A glutamate sits on an exposed strand of TonB, its negative charge set among leucine, valine and isoleucine side chains, with a lysine on a neighbouring strand. This mixed patch on the energy transducer from Pseudoxanthomonas is the target of a nanobody. All structures and binding effects described here are predicted by computation, and none is measured in a laboratory.

Target sequence: MSMDKLASHFSLSRPAAVALSALVLVTACGKSEPEAAYIPSTMVAAVQTPKPEYPMELLCAGIGGVSTLKVLVGVEGKPVEVVLIGSSGQSALDAAAEKVVPTWIFEAATRNGQPVSQSIQVPVKFTPPAERPNECFKLDERR

Starting nanobody: DVQLQASGGGSVQAGGSLRLSCVASQNLSDDWVIGWYRQVPGSQRERVALIHGERKIYAGSVEGRFTISRDNAKNSIYLQMNNLKPEDSAVYYCRAFDEFDYWGQGTQVTVSS

Predicted complex (target, then binder):
């Protein structure tokens, strides 16, 4: 009588629990989700944009403007072409913009996580100060 | 994608003239910067001439001798090269960029002294 109960007791440790563990392992091996992850494209972003040298005679005369440049930013985040596409109306302001913008540093655009060349339009604004700097009085003395 | 096809290279004596042509596979608006670059073996490509809208920019070494132009109806840009010098011998490339940057195949220009 007791031996039959012991045999039934041992059959309770049946492999059905092992089958459940195997099923969990199969679902836990679900690396089927590591599809080639979509990496969003990123645009050119400015990092360092030192100011242009403002031509003193124009600054002192209160003359400003906006030079618009097309800047091709290479894969290293540096300007590889800089082209004046809109004049400020003052050749000296345009020249100052064309001198400084090649020195600017950008973060390159990316496509699928890889850097690509991309151009942007860059307005370089020259705004004269509200009050003339003291250096302007020395220029006035040179009349 | 924009494809650029350059042609018109060849051999010429010093003082001679050549006209390079570049045909784009589509219309390029006046917003595009379009131009010509050249390369001699062992050097970097150098800018020769660019056009954006009506504005033209020339390397100092070619100013007064070379003329860039475009014909939007024919999707074409041209480089008229006059008074050619041996120093002008190079492979010439057309390039166009707006948001993205495109290069044509080179065309050889050889100027013999």
């Amino acid at each position: 009588m007791s031996m039959d109960k012991l045999a039934s007791h041992f059959s309770l440790s049946r492999p059905a629990a092992v089958a459940l563990s195997a099923l969990v392992l199969v679902t836990a091996c679900g690396k089927s989700e590591p599809e080639a992850a979509y990496i969003p494209s990123t645009m050119v972003a400015a990092v360092q944009t030192p100011k242009p040298e403002y031509p003193m005679e124009l600054l002192c005369a209160g003359i400003g403007g906006v030079s618009t440049l097309k800047v091709l930013v290479g894969v290293e985040g540096k300007p590889v072409e800089v082209v004046l596409i809109g004049s400020s109306g003052q050749s000296a302001l345009d020249a100052a913009a064309e001198k400084v913008v090649p020195t600017w540093i950008f973060e390159a655009a990316t496509r699928n996580g890889q850097p690509v060349s991309q151009s942007i339009q860059v307005p370089v604004k020259f705004t004269p100060p509200a009050e003339r700097p003291n250096e302007c009085f020395k220029l006035d003395e040179r009349r | 994608d924009v494809q650029l096809q350059a042609s018109g290279g060849g051999s010429v004596q010093a003082g001679g003239s050549l006209r390079l042509s570049c045909v784009a596979s589509q219309n390029l608006s006046d917003d595009w910067v379009i131009g010509w670059y050249r390369q001699v073996p062992g050097s970097q490509r150098e800018r020769v001439a660019l056009i954006h809208g009506e504005r033209k920019i020339y390397a100092g070494s070619v100013e007064g001798r070379f003329t860039i132009s475009r014909d939007n109806a024919k999707n074409s840009i041209y480089l008229q090269m006059n008074n050619l010098k041996p120093e002008d011998s190079a492979v010439y490339y057309c390039r166009a960029f707006d948001e993205f940057d495109y290069w044509g195949q080179g065309t050889q220009v050889t100027v013999s002294s």

Numbering runs sequentially along each chain and follows no antibody scheme. The glutamate, target Glu81, forms salt bridges with the nanobody's Arg47 and Arg95 and a hydrogen bond with its Tyr37. Nanobody Asp98 pairs with target Lys70, while CDR2 lies against target Leu84 and Ile85. Every mutation is made in the nanobody, and each trial is compared with the incumbent, the best design so far.

## Trial 1: Positions 55 and 97

Arg55→Ile/Phe97→Trp replaces a CDR2 arginine that lies on target Leu84 and pairs with target Glu98, and a CDR3 ring resting on target Lys70, Leu72 and Glu81. Predicted binding is much weaker. Ile55 meets target Ile85 but cannot form the salt bridge. Trp97 reaches further, to target Val83 and Ser119, while the nanobody's Val33 and Tyr37 lose packing, suggesting that the larger ring crowds its neighbours.

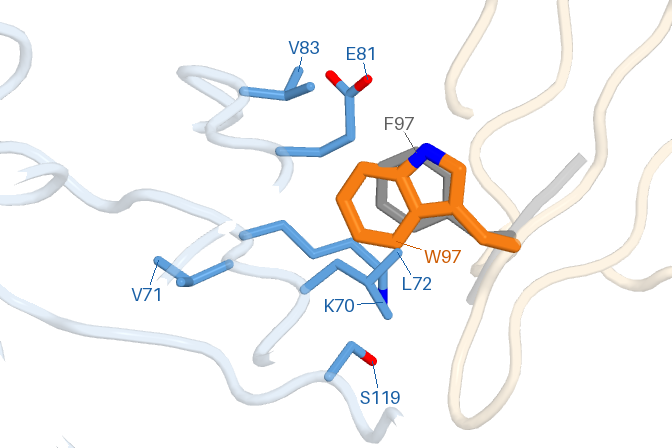
Phe97→Trp near target Lys70, Leu72, Glu81 and Val83, with the old side chain gray, the new one orange and target residues blue. The close-ups each come from a single predicted structure, whose polar contacts are dashed; only those that persist from model to model count as bonds in the text.

## Trial 2: Positions 50 and 55

Leu50→Phe/Arg55→Pro alters a CDR2 leucine that grazes target Glu81 and Val83, along with the arginine paired with target Glu98. The design comes out far behind in the prediction, with no reliable placement on the target. Added bulk at 50 or the loss of charge and backbone freedom at 55 could be responsible.

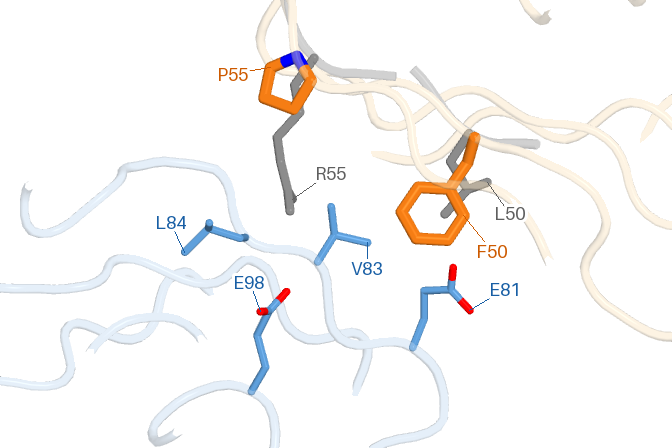
Leu50→Phe/Arg55→Pro with target Glu81, Val83, Leu84 and Glu98.

## Trial 3: Positions 50 and 101

Leu50→Val/Asp101→Phe shortens the same leucine and replaces a CDR3 aspartate lying against target Leu72. Predicted binding is about the same, and the incumbent stays. Val50 contacts target Val83 and Phe101 covers Leu72, but the nanobody shifts. Its Asp31 and Arg47 gain salt bridges while its Tyr37 lets go of target Glu81, so gains and losses may cancel.

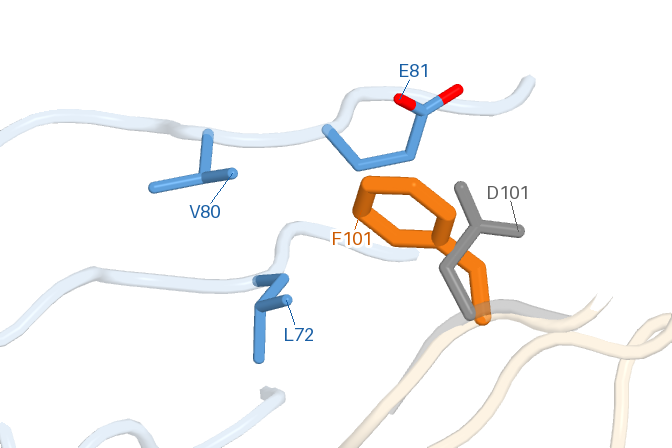
Asp101→Phe near target Leu72 and Glu81, with the old binder laid onto the new pose.

## Trial 4: Positions 55 and 99

In Arg55→Trp/Glu99→Leu, the arginine again gives up its pairing with target Glu98. The CDR3 glutamate hydrogen-bonds to target Gln118 and, backbone to backbone, to Ser119. Here predicted binding is weaker. Trp55 lies on target Leu84 and Ser87, and Leu99 rests on Gln118 with the backbone bond intact. The new packing may not repay the lost polar contacts.

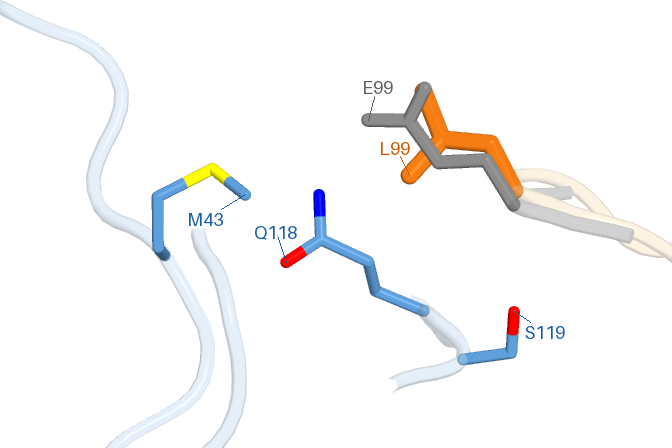
Glu99→Leu beside target Gln118 and Ser119.

## Trial 5: Positions 33 and 101

Val33→Leu/Asp101→Glu lengthens a CDR1 side chain touching target Lys70 and Val83, and the aspartate on target Leu72. The pair comes out behind in the prediction. Leu33 keeps both contacts, but Glu101 only skims Leu72, and nanobody Arg55 loses its salt bridge. These losses may account for the result, though neither mutation is tested alone.

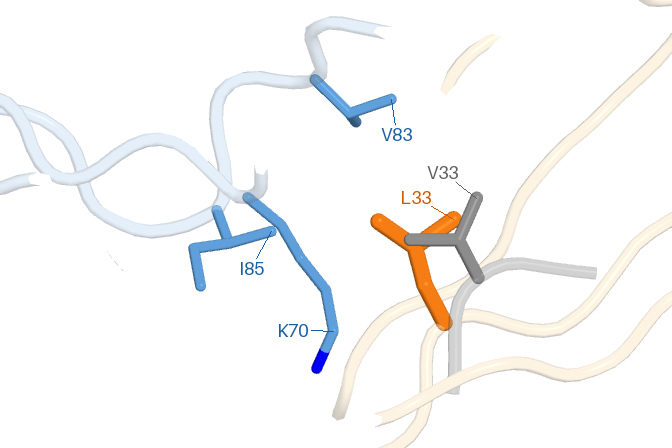
Val33→Leu with target Lys70, Val83 and Ile85.

## Trial 6: Positions 52 and 99

His52→Tyr/Glu99→Leu changes the CDR2 ring on target Ile85 and the glutamate bonded to target Gln118 and Ser119. Predicted binding is stronger, and both mutations enter the incumbent. Tyr52 stays on Ile85, plausibly covering its branched hydrocarbon better than histidine does. Leu99 lies against Gln118 and preserves the backbone bond. Since Leu99 also appears in trial 4, the setback there more likely reflects the change at 55.

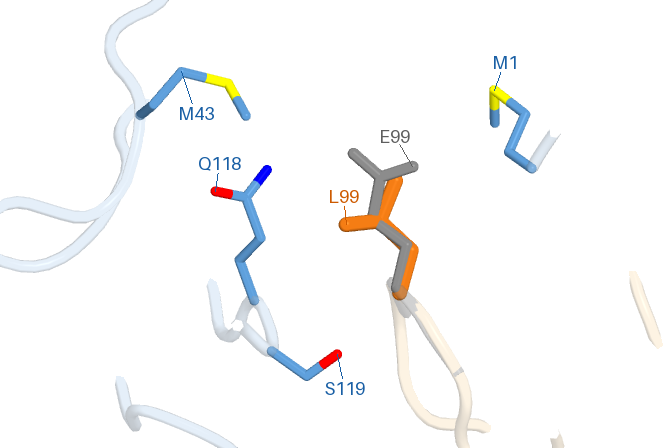
Glu99→Leu with target Met43, Gln118 and Ser119.

## Trial 7: Positions 97 and 99

Phe97→Leu/Leu99→Gln removes the ring from target Lys70, Leu72 and Glu81 and puts an amide in place of the leucine on Gln118. The prediction leaves this design far behind. Gln99 keeps its predecessor's contacts, whereas Leu97 holds only target Leu72 and Ser119. The nanobody shifts and its Asp98 loses the salt bridge to target Lys70, suggesting that the ring helps position CDR3.

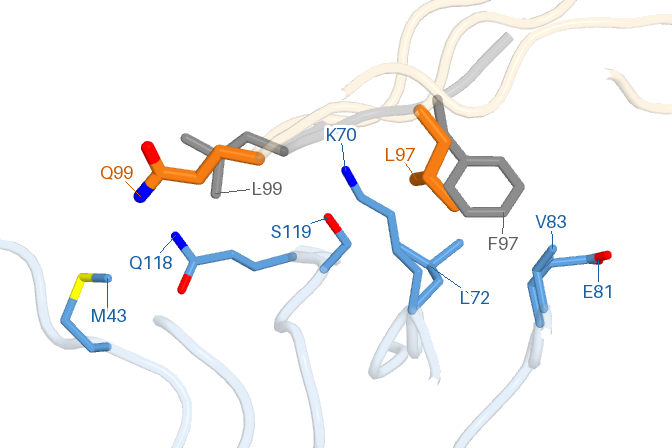
Phe97→Leu/Leu99→Gln with target Lys70, Leu72, Glu81, Gln118 and Ser119.

## Trial 8: Positions 52 and 99

Tyr52→Ile/Leu99→Arg replaces the side chains resting on target Ile85 and Gln118, respectively. The result is weaker predicted binding. Ile52 touches target Val83 as well as Ile85, and Arg99 retains both the packing and the backbone bond. The contacts alone do not explain the decline.

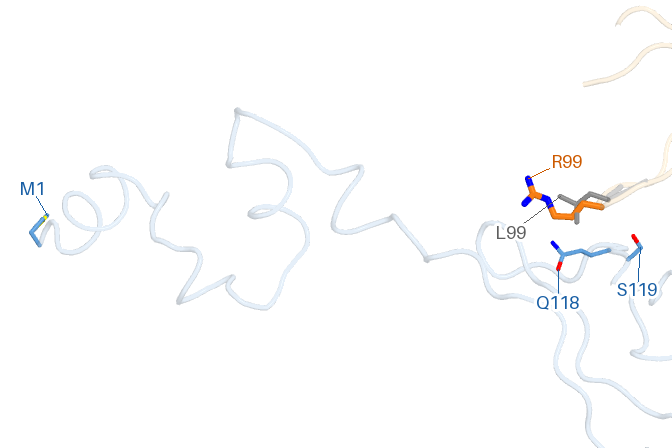
Leu99→Arg beside target Gln118 and Ser119.

## Trial 9: Positions 50 and 97

Leu50→Gln/Phe97→Leu puts a polar group at the position brushing target Glu81 and Val83, and takes the ring off Lys70, Leu72 and Glu81. Predicted binding is far weaker, and no dependable arrangement of the complex emerges. Leu97 is shared with trial 7, which casts suspicion on the loss of the ring, although Gln50 may contribute.

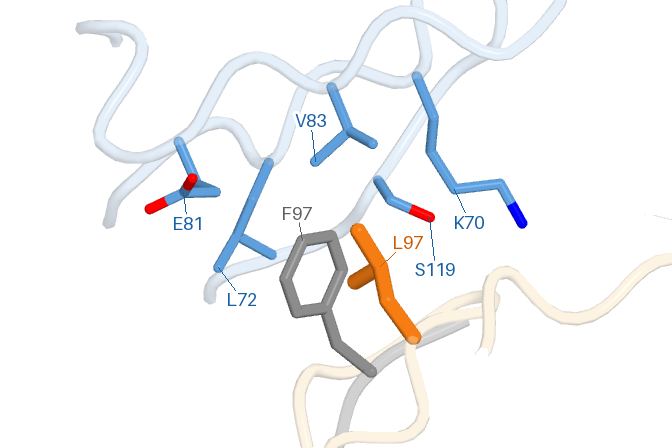
Phe97→Leu with target Lys70, Leu72 and Glu81.

## Trial 10: Positions 52 and 99

Tyr52→Phe/Leu99→Asp strips the hydroxyl from the ring on target Ile85 and introduces a short acid where leucine meets Gln118. This combination comes out behind in the prediction. Phe52 still covers Ile85, and nanobody Val33 gains contact with target Lys70. Asp99 keeps only the backbone bond to target Ser119, so it may leave a charge at the interface with nothing to compensate for it.

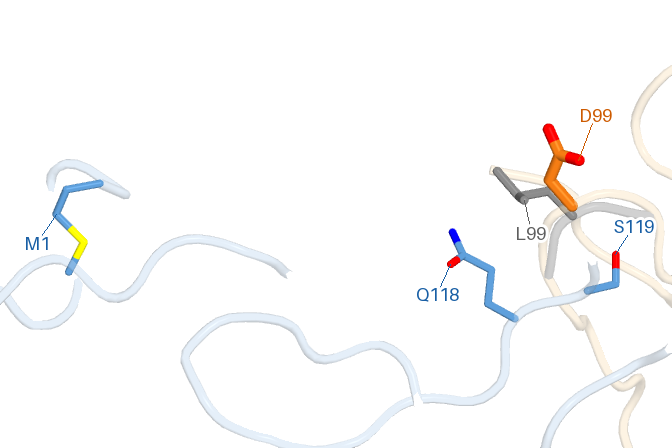
Leu99→Asp near target Gln118 and Ser119.

## Trial 11: Positions 97 and 100

Phe97→Asn/Phe100→Leu replaces two CDR3 rings, the first seated on target Lys70, Leu72 and Glu81, the second just brushing Ser117 and Gln118. Predicted binding is much weaker, with the nanobody's position left uncertain. A small polar asparagine is probably a poor substitute over hydrophobic Leu72, though the effect of Leu100 cannot be separated.

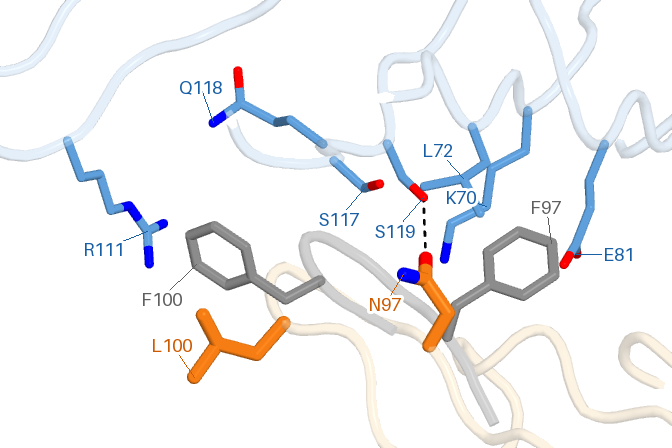
Phe97→Asn/Phe100→Leu with target Lys70, Leu72, Glu81, Ser117 and Gln118.

## Trial 12: Positions 31 and 52

Asp31→Glu/Tyr52→Ser extends a CDR1 residue whose backbone hydrogen-bonds to target Lys70 and shrinks the side chain on Ile85. In the prediction, the design comes out behind. Glu31 keeps the bond, but Ser52 hardly reaches Ile85. Uncovering that hydrophobic residue probably costs more than the nanobody's Arg47 and Leu50 gain from new contacts with target Val82 and Val83.

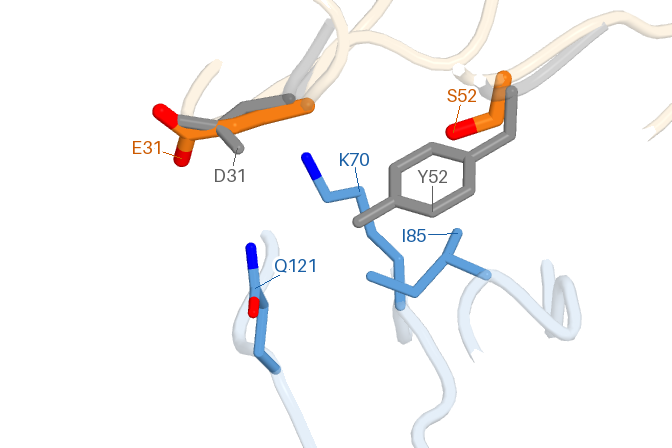
Asp31→Glu/Tyr52→Ser near target Lys70 and Ile85, with the old binder laid onto the new pose.

## Trial 13: Positions 52 and 97

Tyr52→Phe/Phe97→Met keeps a ring at the position facing target Ile85 and substitutes a flexible chain for the one on Lys70, Leu72 and Glu81. Predicted binding is far weaker, and the complex cannot be modelled with confidence. Phe52 permits a defined complex in trial 10, so Met97 is the likelier cause. Hydrophobicity without a flat, rigid shape seems insufficient there.

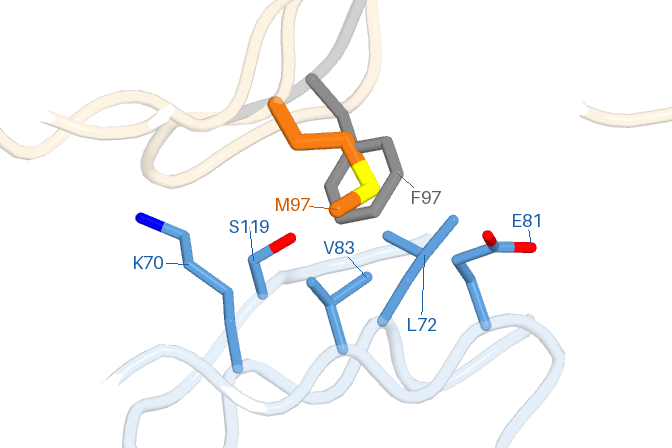
Phe97→Met with target Lys70, Leu72 and Glu81.

## Trial 14: Positions 56 and 100

Lys56→Pro/Phe100→Gly changes a CDR2 lysine with no persistent target contact and the ring that skims target Ser117 and Gln118. The design comes out ahead in the prediction, and both mutations are carried forward. Pro56 makes no lasting contact either, and Gly100 only grazes target Leu72 and Ser117.

Elsewhere, nanobody Arg47 gains a hydrogen bond to the backbone of target Val82, Leu50 settles on target Val83, and Val33 moves from Val83 to Lys70. Nanobody Phe97 leaves target Lys70, and Leu99 loses its backbone bond to target Ser119. The benefit is probably indirect: proline may stiffen CDR2, or glycine may let CDR3 relax.

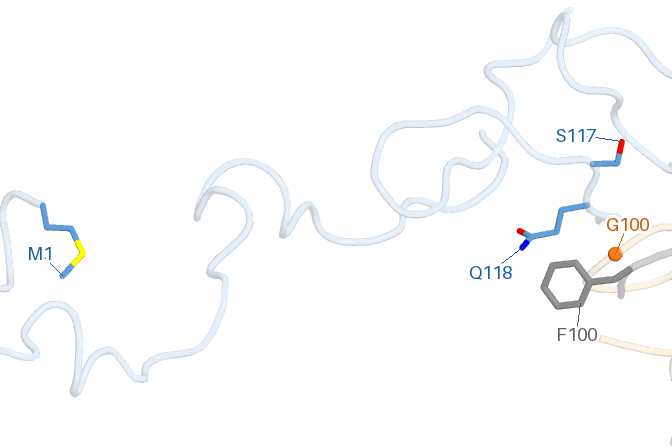
Phe100→Gly beside target Ser117 and Gln118.

## Trial 15: Positions 52 and 57

Tyr52→Trp/Ile57→Tyr enlarges two CDR2 residues. The tyrosine covers target Ile85 and now also hydrogen-bonds to Gln121, while the isoleucine lightly touches Val83 and Leu84. The prediction shows little change, so the incumbent stands. Tyr57 lies on both its target neighbours and bonds to the Leu84 backbone. That gain may be offset because Trp52 keeps only the Ile85 contact and nanobody Leu50 comes off target Val83.

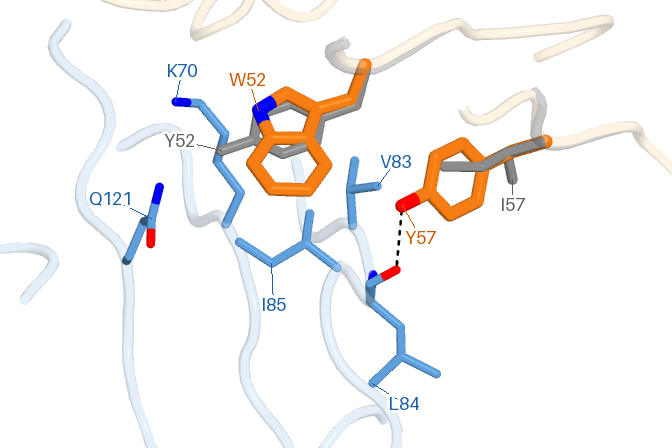
Tyr52→Trp/Ile57→Tyr with target Val83, Leu84, Ile85 and Gln121, the old binder laid onto the new pose.

## Trial 16: Positions 52 and 57

Tyr52→Leu/Ile57→Leu replaces the ring that engages target Ile85 and Gln121, and the side chain skirting Val83 and Leu84. Weaker binding is predicted. Leu52 touches Ile85 but has neither the ring nor the hydrogen bond, and Leu57 remains as marginal as isoleucine, apparently offering nothing in return.

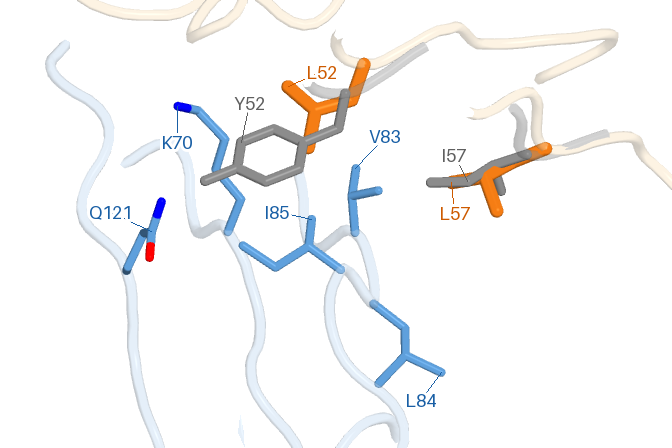
Tyr52→Leu/Ile57→Leu with target Val83, Leu84, Ile85 and Gln121.

## Trial 17: Positions 33 and 99

Val33→Leu/Leu99→Thr grows the side chain on target Lys70 and shortens the one on Gln118. The design comes out level in the prediction and is not adopted. Leu33 adds contact with target Val83, Thr99 largely withdraws from Gln118, and nanobody Gly100 forms a backbone bond with target Ser117. These changes seem to balance.

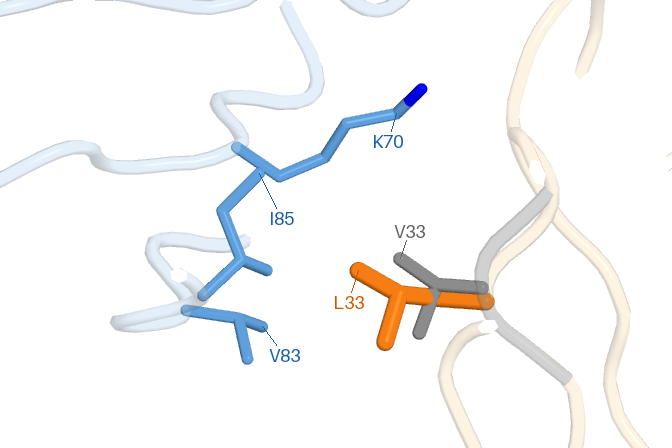
Val33→Leu near target Lys70, Val83 and Ile85.

## Trial 18: Positions 52 and 99

Tyr52→Phe/Leu99→Glu removes the hydroxyl from the residue bonded to target Gln121 and restores an acid in place of the leucine on Gln118. Predicted binding is essentially unchanged, and the incumbent is kept. Phe52 rests on target Lys70 and Ile85, Glu99 forms a salt bridge with target Arg111, and nanobody Gly100 bonds to the target Ser117 backbone. These gains may offset the lost hydrogen bond and packing, including that of nanobody Asp98 on target Lys70.

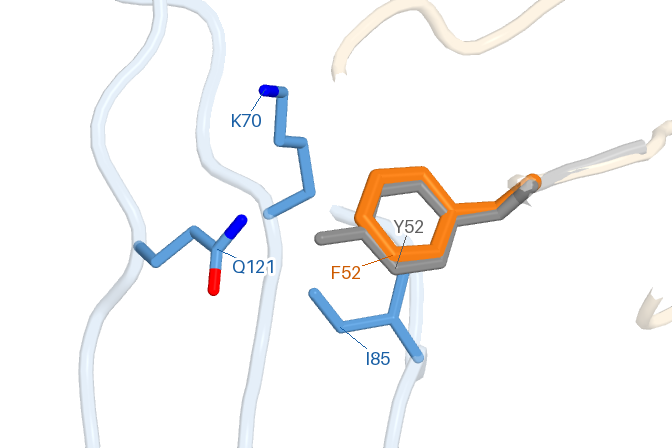
Tyr52→Phe with target Lys70, Ile85 and Gln121.

## What the predictions favor

The best design is that of trial 14, carrying His52→Tyr/Lys56→Pro/Glu99→Leu/Phe100→Gly. Its predicted binding is much stronger than that of the starting nanobody, and its interface is modelled with confidence.

Final nanobody: DVQLQASGGGSVQAGGSLRLSCVASQNLSDDWVIGWYRQVPGSQRERVALIYGERPIYAGSVEGRFTISRDNAKNSIYLQMNNLKPEDSAVYYCRAFDLGDYWGQGTQVTVSS

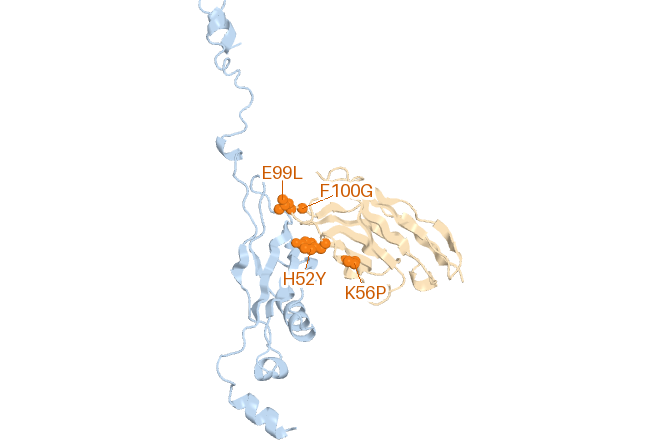
The whole final complex, with the target pale blue, the binder pale orange and side chains that differ from the start as orange spheres.

The predicted interface rests on paired charges surrounded by close packing. Nanobody Tyr37, Arg47 and Arg95 enclose target Glu81, and nanobody Asp98 pairs with target Lys70 while bonding to the Ser119 backbone. None of these nanobody positions is mutated, so their importance is inferred from contacts.

The clearest preference is for phenylalanine at nanobody position 97, over target Leu72 and Glu81. Every design with a larger, aliphatic or polar replacement falls far behind in the prediction, although each also carries a second mutation. The predictions likewise favor keeping nanobody Arg55, which in the final model lies on target Ile85 and bonds to the Leu84 and Ile85 backbone. At position 52 they favor a ring over target Ile85: tyrosine also reaches Gln121, while phenylalanine and tryptophan hold level in some combinations.

Nanobody position 50 appears to suit a modest hydrophobic side chain against target Val83. Position 99 is more permissive, with leucine, threonine and glutamate all found in comparable designs. Pro56 and Gly100 are favored as a pair, despite touching little of the target. The changes to avoid, according to the predictions, are replacing Phe97 or Arg55, putting serine or an aliphatic side chain at 52, and probably placing a bulky or polar one at 50.